Interviewer: What is the target, and where does the binder sit?

Designer: It is a phage protein from Lahexavirus, possibly a single domain of it. The site is mostly strands, with adjoining loops and a short helical stretch, and a 90-residue minibinder lies against it. All the structures and effects discussed come from a structure prediction model, so real binding may differ.

Interviewer: The target sequence is: MRKYNLIRNDQAPMDILAEKFKTDSKDYIFSKYDPVTTYDVVVAIIPVSSVVQITSEEIEAPKRNYKITMMGDKVEHVCAECAVIMEGDMVFLNYDGDYTSFTTVTQLPVNKIIKTEVVD

The starting binder is: MTKEEQVEQIKKEFREQVRPIVQRLKKLHGVYISPHFPGAPLTQEDLLLMVEQEKIRRKALKRLKEVMKDSPQGDLNEAKRRIFQIPSHL

Predicted complex (target, then binder):
Amino acid sequence: MRKYNLIRNDQAPMDILAEKFKTDSKDYIFSKYDPVTTYDVVVAIIPVSSVVQITSEEIEAPKRNYKITMMGDKVEHVCAECAVIMEGDMVFLNYDGDYTSFTTVTQLPVNKIIKTEVVD
Amino acid sequence: MTKEEQVEQIKKEFREQVRPIVQRLKKLHGVYISPHFPGAPLTQEDLLLMVEQEKIRRKALKRLKEVMKDSPQGDLNEAKRRIFQIPSHL
């Protein structure tokens, strides 16, 4: 897994977690393997013309620190390998050592979430 | 209608149904981010759009599984990639 840092024209910098990207005629297409779907999924599509620079680094710790702002300004902190949307919930997952199954760390109803962030 | 024609129809309908969601996410962020994008700061509007997008995907997946119920798992997995990978120009 790589963390891609994009410096963009007249837009805030952007971080993308993905395994790879490719370019078509107009866009960078970032993708990763998704163990939930069992195939590569598109993570983001970014116009080439909007990007000044792409740098990246290998991520040594696969778990991410999520800061979740809930209704009533309550804050939840979740450490998990990924987060996915399932049936109205945001579900935080860890995979087993061979990636054949996953364990739910927690799940939060989307209608109670004001915003989410990855904090390093 | 043949199996291939049904798969193509599911793809067409899925893409038309998700188009307004994809376009709204592009407007909100300046670029398309998917429900599988774990690193972005996301607002409640983003999350609700992504919930709706996932509902549309699951409905299309159910139809696909019915069409391909007698097919090898590898053929089903290839059809999933063909349908659900959003093209850059959507």

What does Val51→Phe do? In the binder's second helix, the valine rests against target Ile85, Gly88 and Val110.

Designer: Predicted affinity decreases sharply, and the model cannot place the mutant with confidence. Valine probably fills a shallow space that has no room for a ring.

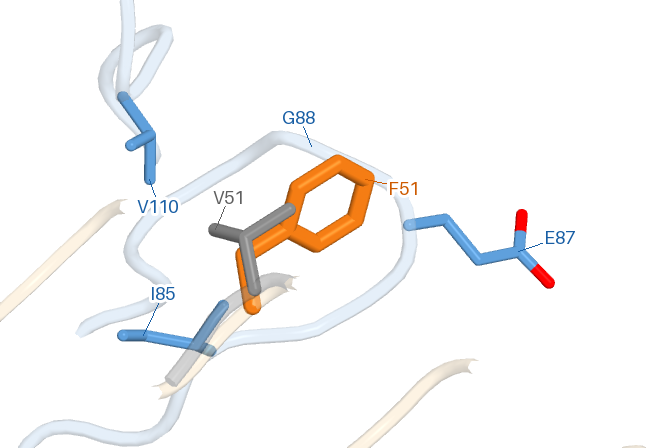
Val51→Phe, with the old side chain in gray, the new one in orange, and target Ile85, Glu87, Gly88 and Val110 in blue. The close-ups each come from a single predicted structure, whose polar contacts are dashed; some don't hold up in repeat predictions, and the text doesn't count them.

Interviewer: What about Leu48→Arg with Glu54→Val? On that same helix, Leu48 touches target Val110 and Glu54 touches target Ile85.

Designer: Predicted binding is reduced, and no reliable pose emerges. Putting a charge against a hydrophobic valine may hurt, as may losing the glutamate, but the two effects cannot be separated.

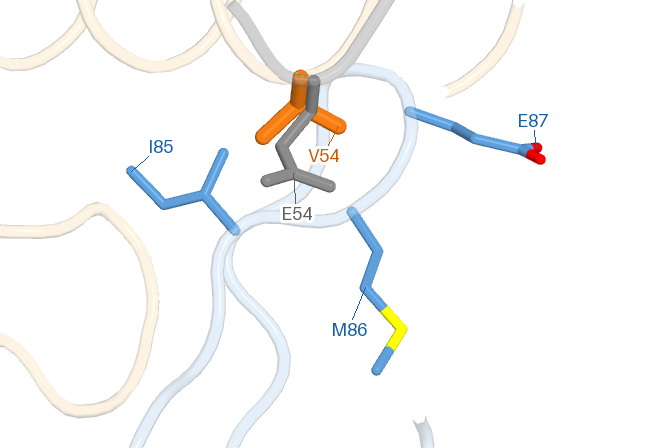
Glu54→Val beside target Ile85, Met86 and Glu87.

Interviewer: And Leu48→Ala alone, shortening the side chain that meets target Val110?

Designer: This mutant is less likely to bind, by the model. Alanine makes no lasting contact, and binder Gln44 loses its hydrogen bond to the backbone of target Asn111. Leucine's reach seems to steady this end of the helix.

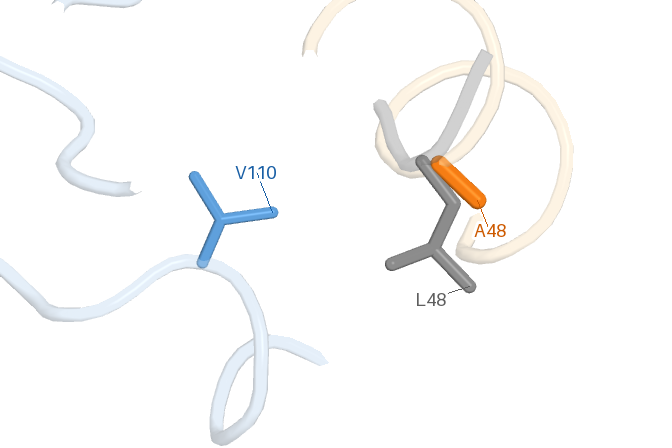
Leu48→Ala next to target Val110.

Interviewer: Binder Leu47 lies against target Val110 and Ile113. How does Leu47→Ala fare?

Designer: Predicted affinity decreases greatly, so the starting design is still the running best. The mutant has no dependable placement. Trimming leucine to a methyl group probably leaves a gap among the target's hydrophobic side chains.

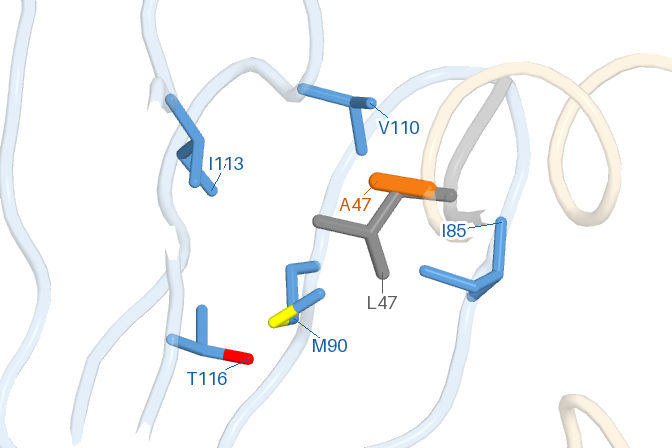
Leu47→Ala among target Ile85, Met90, Val110, Ile113 and Thr116.

Interviewer: In the binder loop before that helix, His36 touches target Val41, and Leu42 forms a backbone-to-backbone hydrogen bond with target Thr116. What comes of His36→Gln with Leu42→Phe?

Designer: Predicted binding is improved, and both edits enter the running best. Gln36 meets target Lys32 and Val84 and hydrogen-bonds to target Asp34, while Phe42 keeps the backbone bond. Binder Glu54 also gains contact with target Met86 and a hydrogen bond to the backbone of target Glu87. A flexible amide may suit the partly polar patch around Gln36, though either edit could be responsible.

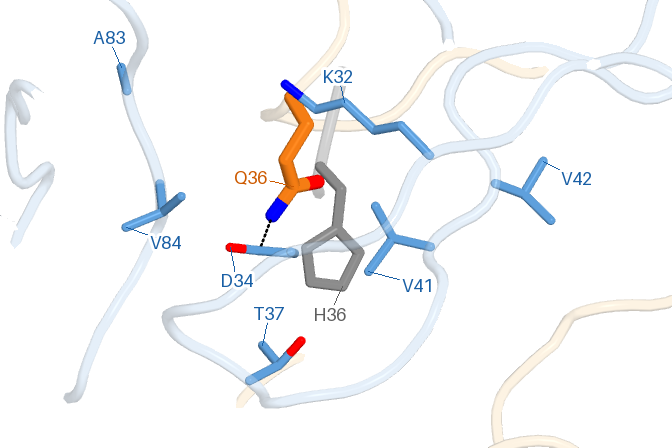
His36→Gln with nearby target residues, including Lys32, Asp34, Val41 and Val84.

Interviewer: Arg82, in the binder's third helix, has no stable contact with the target. What happens with Arg82→Glu?

Designer: Predicted affinity increases, and the edit is carried forward. Glu82 has no stable contact either, so the contacts do not explain the gain. The charge reversal might act on the binder's own fold or its overall electrostatics.

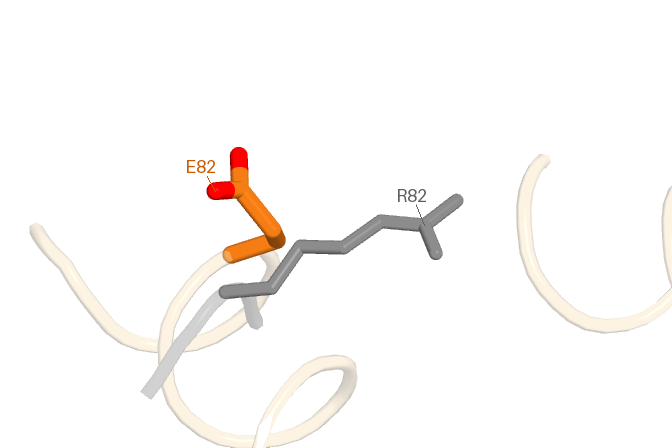
Arg82→Glu, with no target residue close enough to be drawn.

Interviewer: Binder Glu54 now lies along target Ile85 and Met86 and bonds to the backbone of target Glu87. What about Glu54→Phe?

Designer: By the model, the mutant is far less likely to bind. The ring touches all three residues but cannot make the hydrogen bond. Binder Arg58 exchanges packing against target Glu87 for a salt bridge, and binder Ser88 loses its hydrogen bond to target Asp24. This position appears to need a polar partner for the target backbone more than added hydrophobic surface.

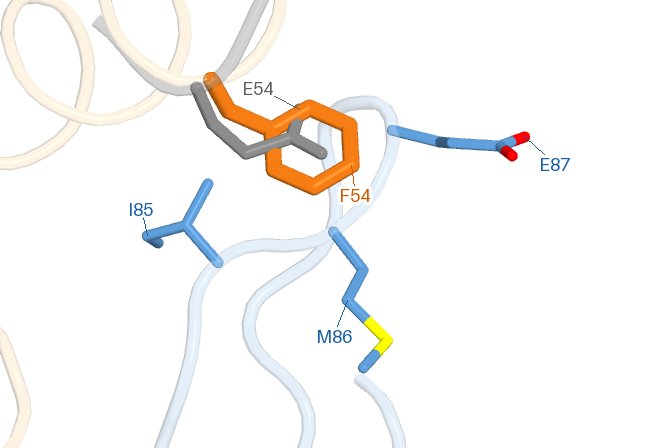
Glu54→Phe alongside target Ile85, Met86 and Glu87.

Interviewer: In the running best, Leu47 contacts target Met90, Val110 and Ile113. What does Leu47→Lys give?

Designer: Predicted binding is strongly reduced, with no trustworthy pose. Lysine has the length, but burying its charge in a nonpolar patch is probably costly. Taken with the alanine mutant, this suggests that the position needs both bulk and hydrophobicity.

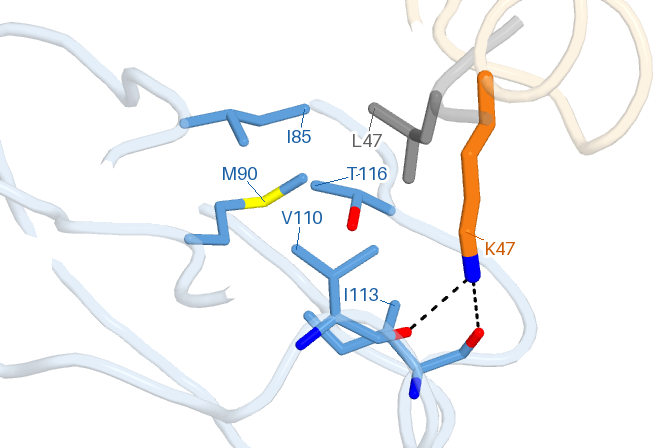
Leu47→Lys amid target Ile85, Met90, Val110, Ile113 and Thr116.

Interviewer: Take Pro38→Leu with Glu54→Leu. The loop proline touches target Leu17, and the glutamate holds the target stretch from Ile85 to Glu87.

Designer: There is a large decrease in predicted affinity, and the binder's position becomes uncertain. Leucine, like phenylalanine, cannot replace the glutamate's hydrogen bond. Removing proline may also loosen the loop, but its share of the loss is unknown.

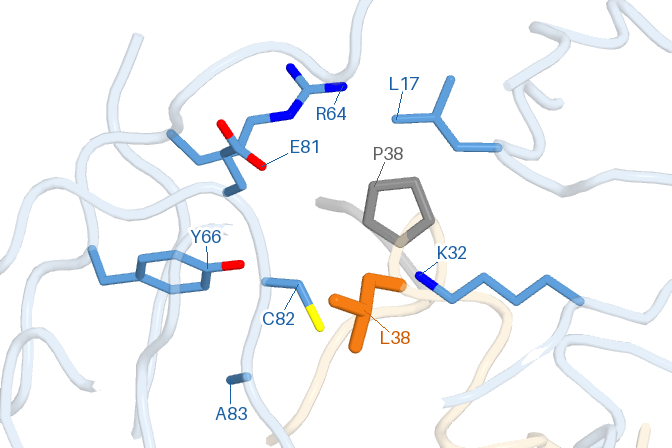
Pro38→Leu, laid onto the earlier design's pose, near target residues including Leu17, Lys32 and Arg64.

Interviewer: Binder Phe42 bonds to target Thr116 through its backbone. How does Phe42→Thr compare?

Designer: It is much less likely to bind, by the model. Thr42 only grazes target Lys115 and Thr116, and the backbone bond is gone. Along the binder loop, Ser34 loses a hydrogen bond to target Val43, Pro35 loses contact with target Ile85, and Gln36 with target Lys32. Leucine and phenylalanine both support the backbone bond, so a large hydrophobic side chain may hold the loop in a shape that small, beta-branched threonine cannot.

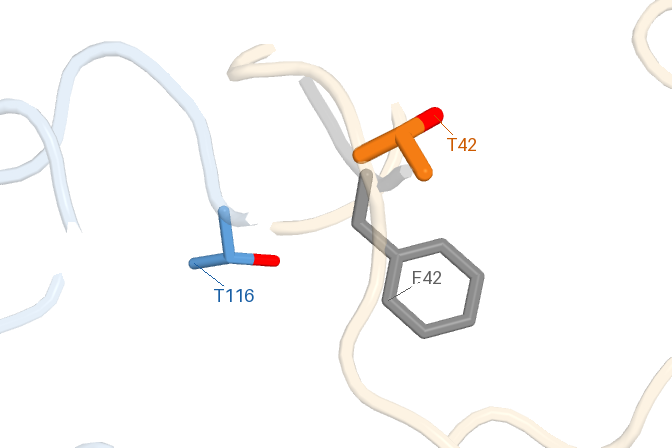
Phe42→Thr beside target Thr116.

Interviewer: In the same loop, Phe37 sits against target Met14, Ile16, Val43 and Ala44. What is the effect of Phe37→Tyr?

Designer: Predicted affinity increases, making this mutant the running best. Tyr37 keeps target Met14 and Ile16 but not the other two, and binder Pro38 gains contact with target Val118. The added hydroxyl may shift the ring and settle the loop differently. No hydrogen bond from it to the target appears, so the explanation is tentative.

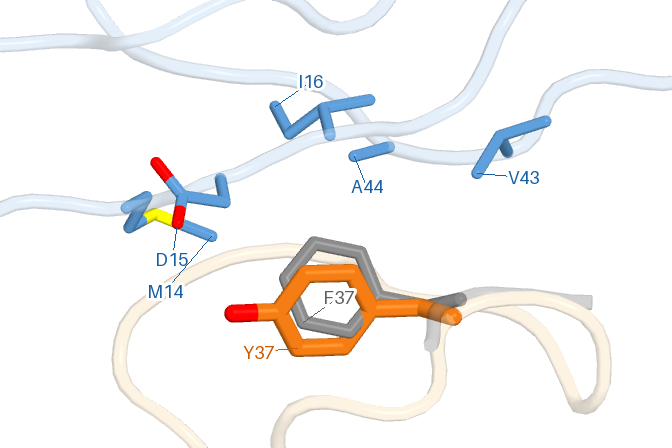
Phe37→Tyr with target Met14, Asp15, Ile16, Val43 and Ala44.

Interviewer: What about Leu48→Met with Arg58→Tyr? In the second helix, the leucine touches target Val110 and the arginine touches target Glu87.

Designer: Predicted binding is reduced. Met48 still reaches Val110, but Tyr58 has no steady partner. Some contacts form elsewhere, yet binder Pro38 leaves target Val118 and binder Gln44 loses its bond to target Asn111, as it does in the Leu48→Ala mutant. The cause could be the loss of leucine's shape, of a positive charge near Glu87, or both.

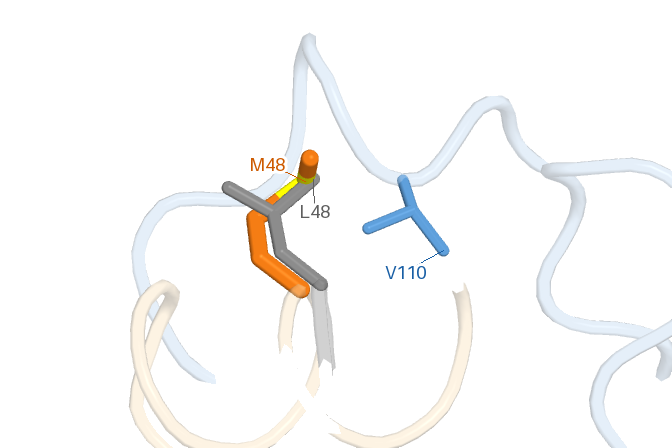
Leu48→Met next to target Val110.

Interviewer: And Glu54→Asp with Leu61→Ser? Glu54 engages target Ile85, Met86 and Glu87, while Leu61, farther along the helix, makes no consistent contact.

Designer: Predicted binding is essentially unchanged, and the running best stays as it is. Asp54 gives up Met86 but retains Ile85 and the hydrogen bond to the Glu87 backbone. Ser61 stays off the interface, and binder Arg58 gains a salt bridge with target Glu87. This fits the idea that the carboxylate matters more than side-chain length.

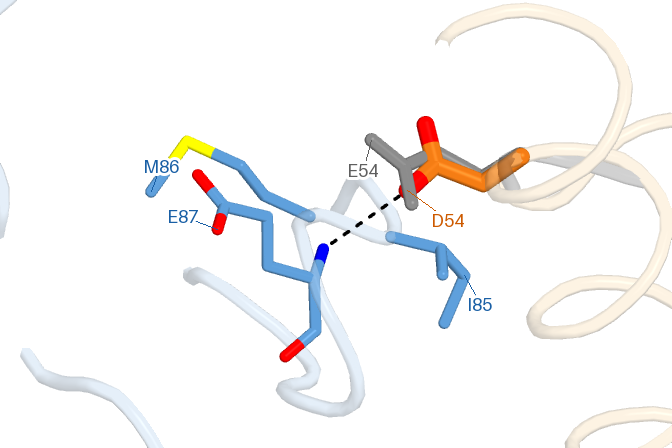
Glu54→Asp near target Ile85, Met86 and Glu87.

Interviewer: Binder Pro41, in the loop, brushes target Lys115, Thr116 and Glu117, and binder Met50, in the second helix, just reaches target Ile85. What follows from Pro41→Thr with Met50→Leu?

Designer: Predicted affinity decreases. Both new residues make firmer contact, Thr41 with Glu117 and Leu50 with Ile85. However, binder Ser34 loses its hydrogen bond to the backbone of target Val42, and binder Pro35 and Gln36 part from target Ile85 and Val84, respectively. The local gains seem to come at the expense of the loop's fit.

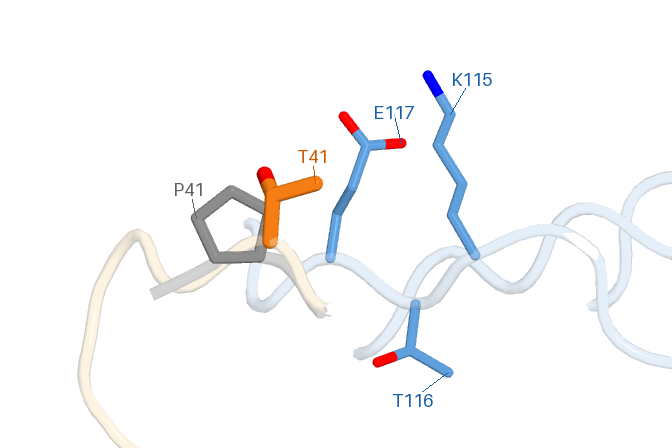
Pro41→Thr alongside target Lys115, Thr116 and Glu117.

Interviewer: How about Met50→Trp with Gln73→Ile? Met50 skims target Ile85, and Gln73, in the third helix, has no regular target partner.

Designer: Predicted binding is greatly reduced. Trp50 makes only glancing contact with target Val42 and Ile85. The loop picks up contacts with target Ala44 and Met90, but binder Ser34 loses its side-chain hydrogen bonds to the backbone of target Val42 and Val43. The bulky ring may displace the loop, although a contribution from Ile73 cannot be excluded.

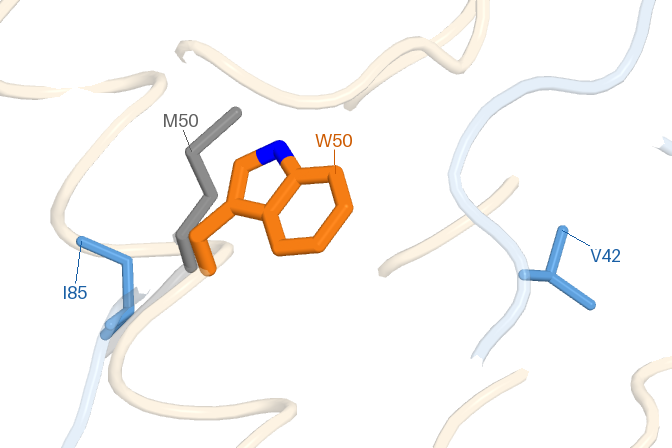
Met50→Trp beside target Val42 and Ile85.

Interviewer: In the binder's third helix, Leu76 has no persistent target contact and Arg81 lightly touches target Asp40. What do Leu76→Asn and Arg81→Lys do together?

Designer: The mutant is less likely to bind, by the model. Lys81 sits near the like charge of target Lys20. Binder Leu61 gains contact with target Tyr39, while binder Pro38 loses target Val118. Repulsion is plausible, but so is weakening of the helix by asparagine.

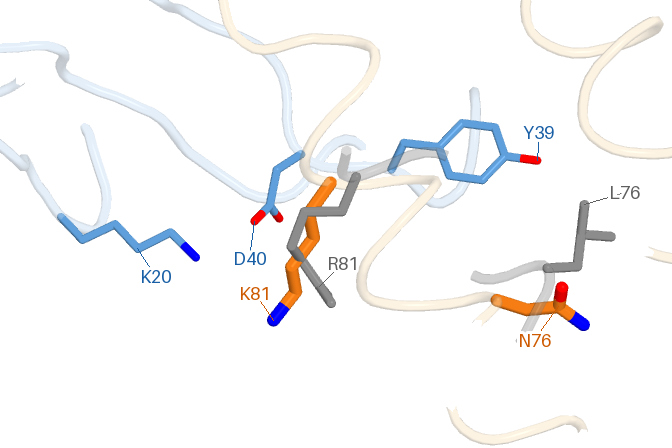
Arg81→Lys and Leu76→Asn with target Lys20, Tyr39 and Asp40.

Interviewer: Which design is best overall?

Designer: The one carrying His36→Gln, Phe37→Tyr, Leu42→Phe and Arg82→Glu. Its predicted binding is greatly improved over the start, and its interface is modelled with confidence. Its sequence is: MTKEEQVEQIKKEFREQVRPIVQRLKKLHGVYISPQYPGAPFTQEDLLLMVEQEKIRRKALKRLKEVMKDSPQGDLNEAKREIFQIPSHL

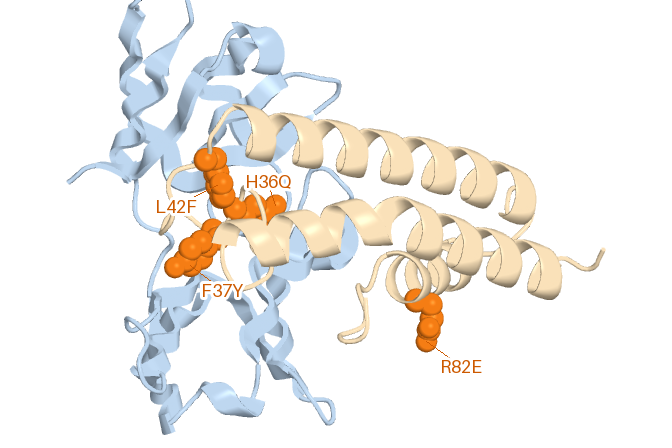
The whole final complex, with the target in pale blue, the binder in pale orange, and side chains that differ from the start as orange spheres.

Interviewer: So what does this target want from a binder?

Designer: The predictions favor a closely fitted hydrophobic helix face against target Ile85, Met90, Val110 and Ile113, with leucines at binder positions 47 and 48 and a compact valine at 51. Beside it, they favor a carboxylate at 54 that can hydrogen-bond to the backbone of target Glu87.

They also favor backbone pairing with the target's strands: binder Tyr32, Ser34, Phe42 and Gln44 bond to target Ile45, Val43, Thr116 and Ile114, respectively. The binder loop does best with tyrosine at 37, a large hydrophobic residue at 42 and possibly glutamine at 36. Away from the interface, glutamate is preferred to arginine at 82.

They argue against shrinking positions 47 or 48, a charge at 47, a ring at 51, a nonpolar residue at 54 and threonine at 42. New contacts also appear to be a poor trade when they cost binder Ser34 its hydrogen bonds to the target backbone.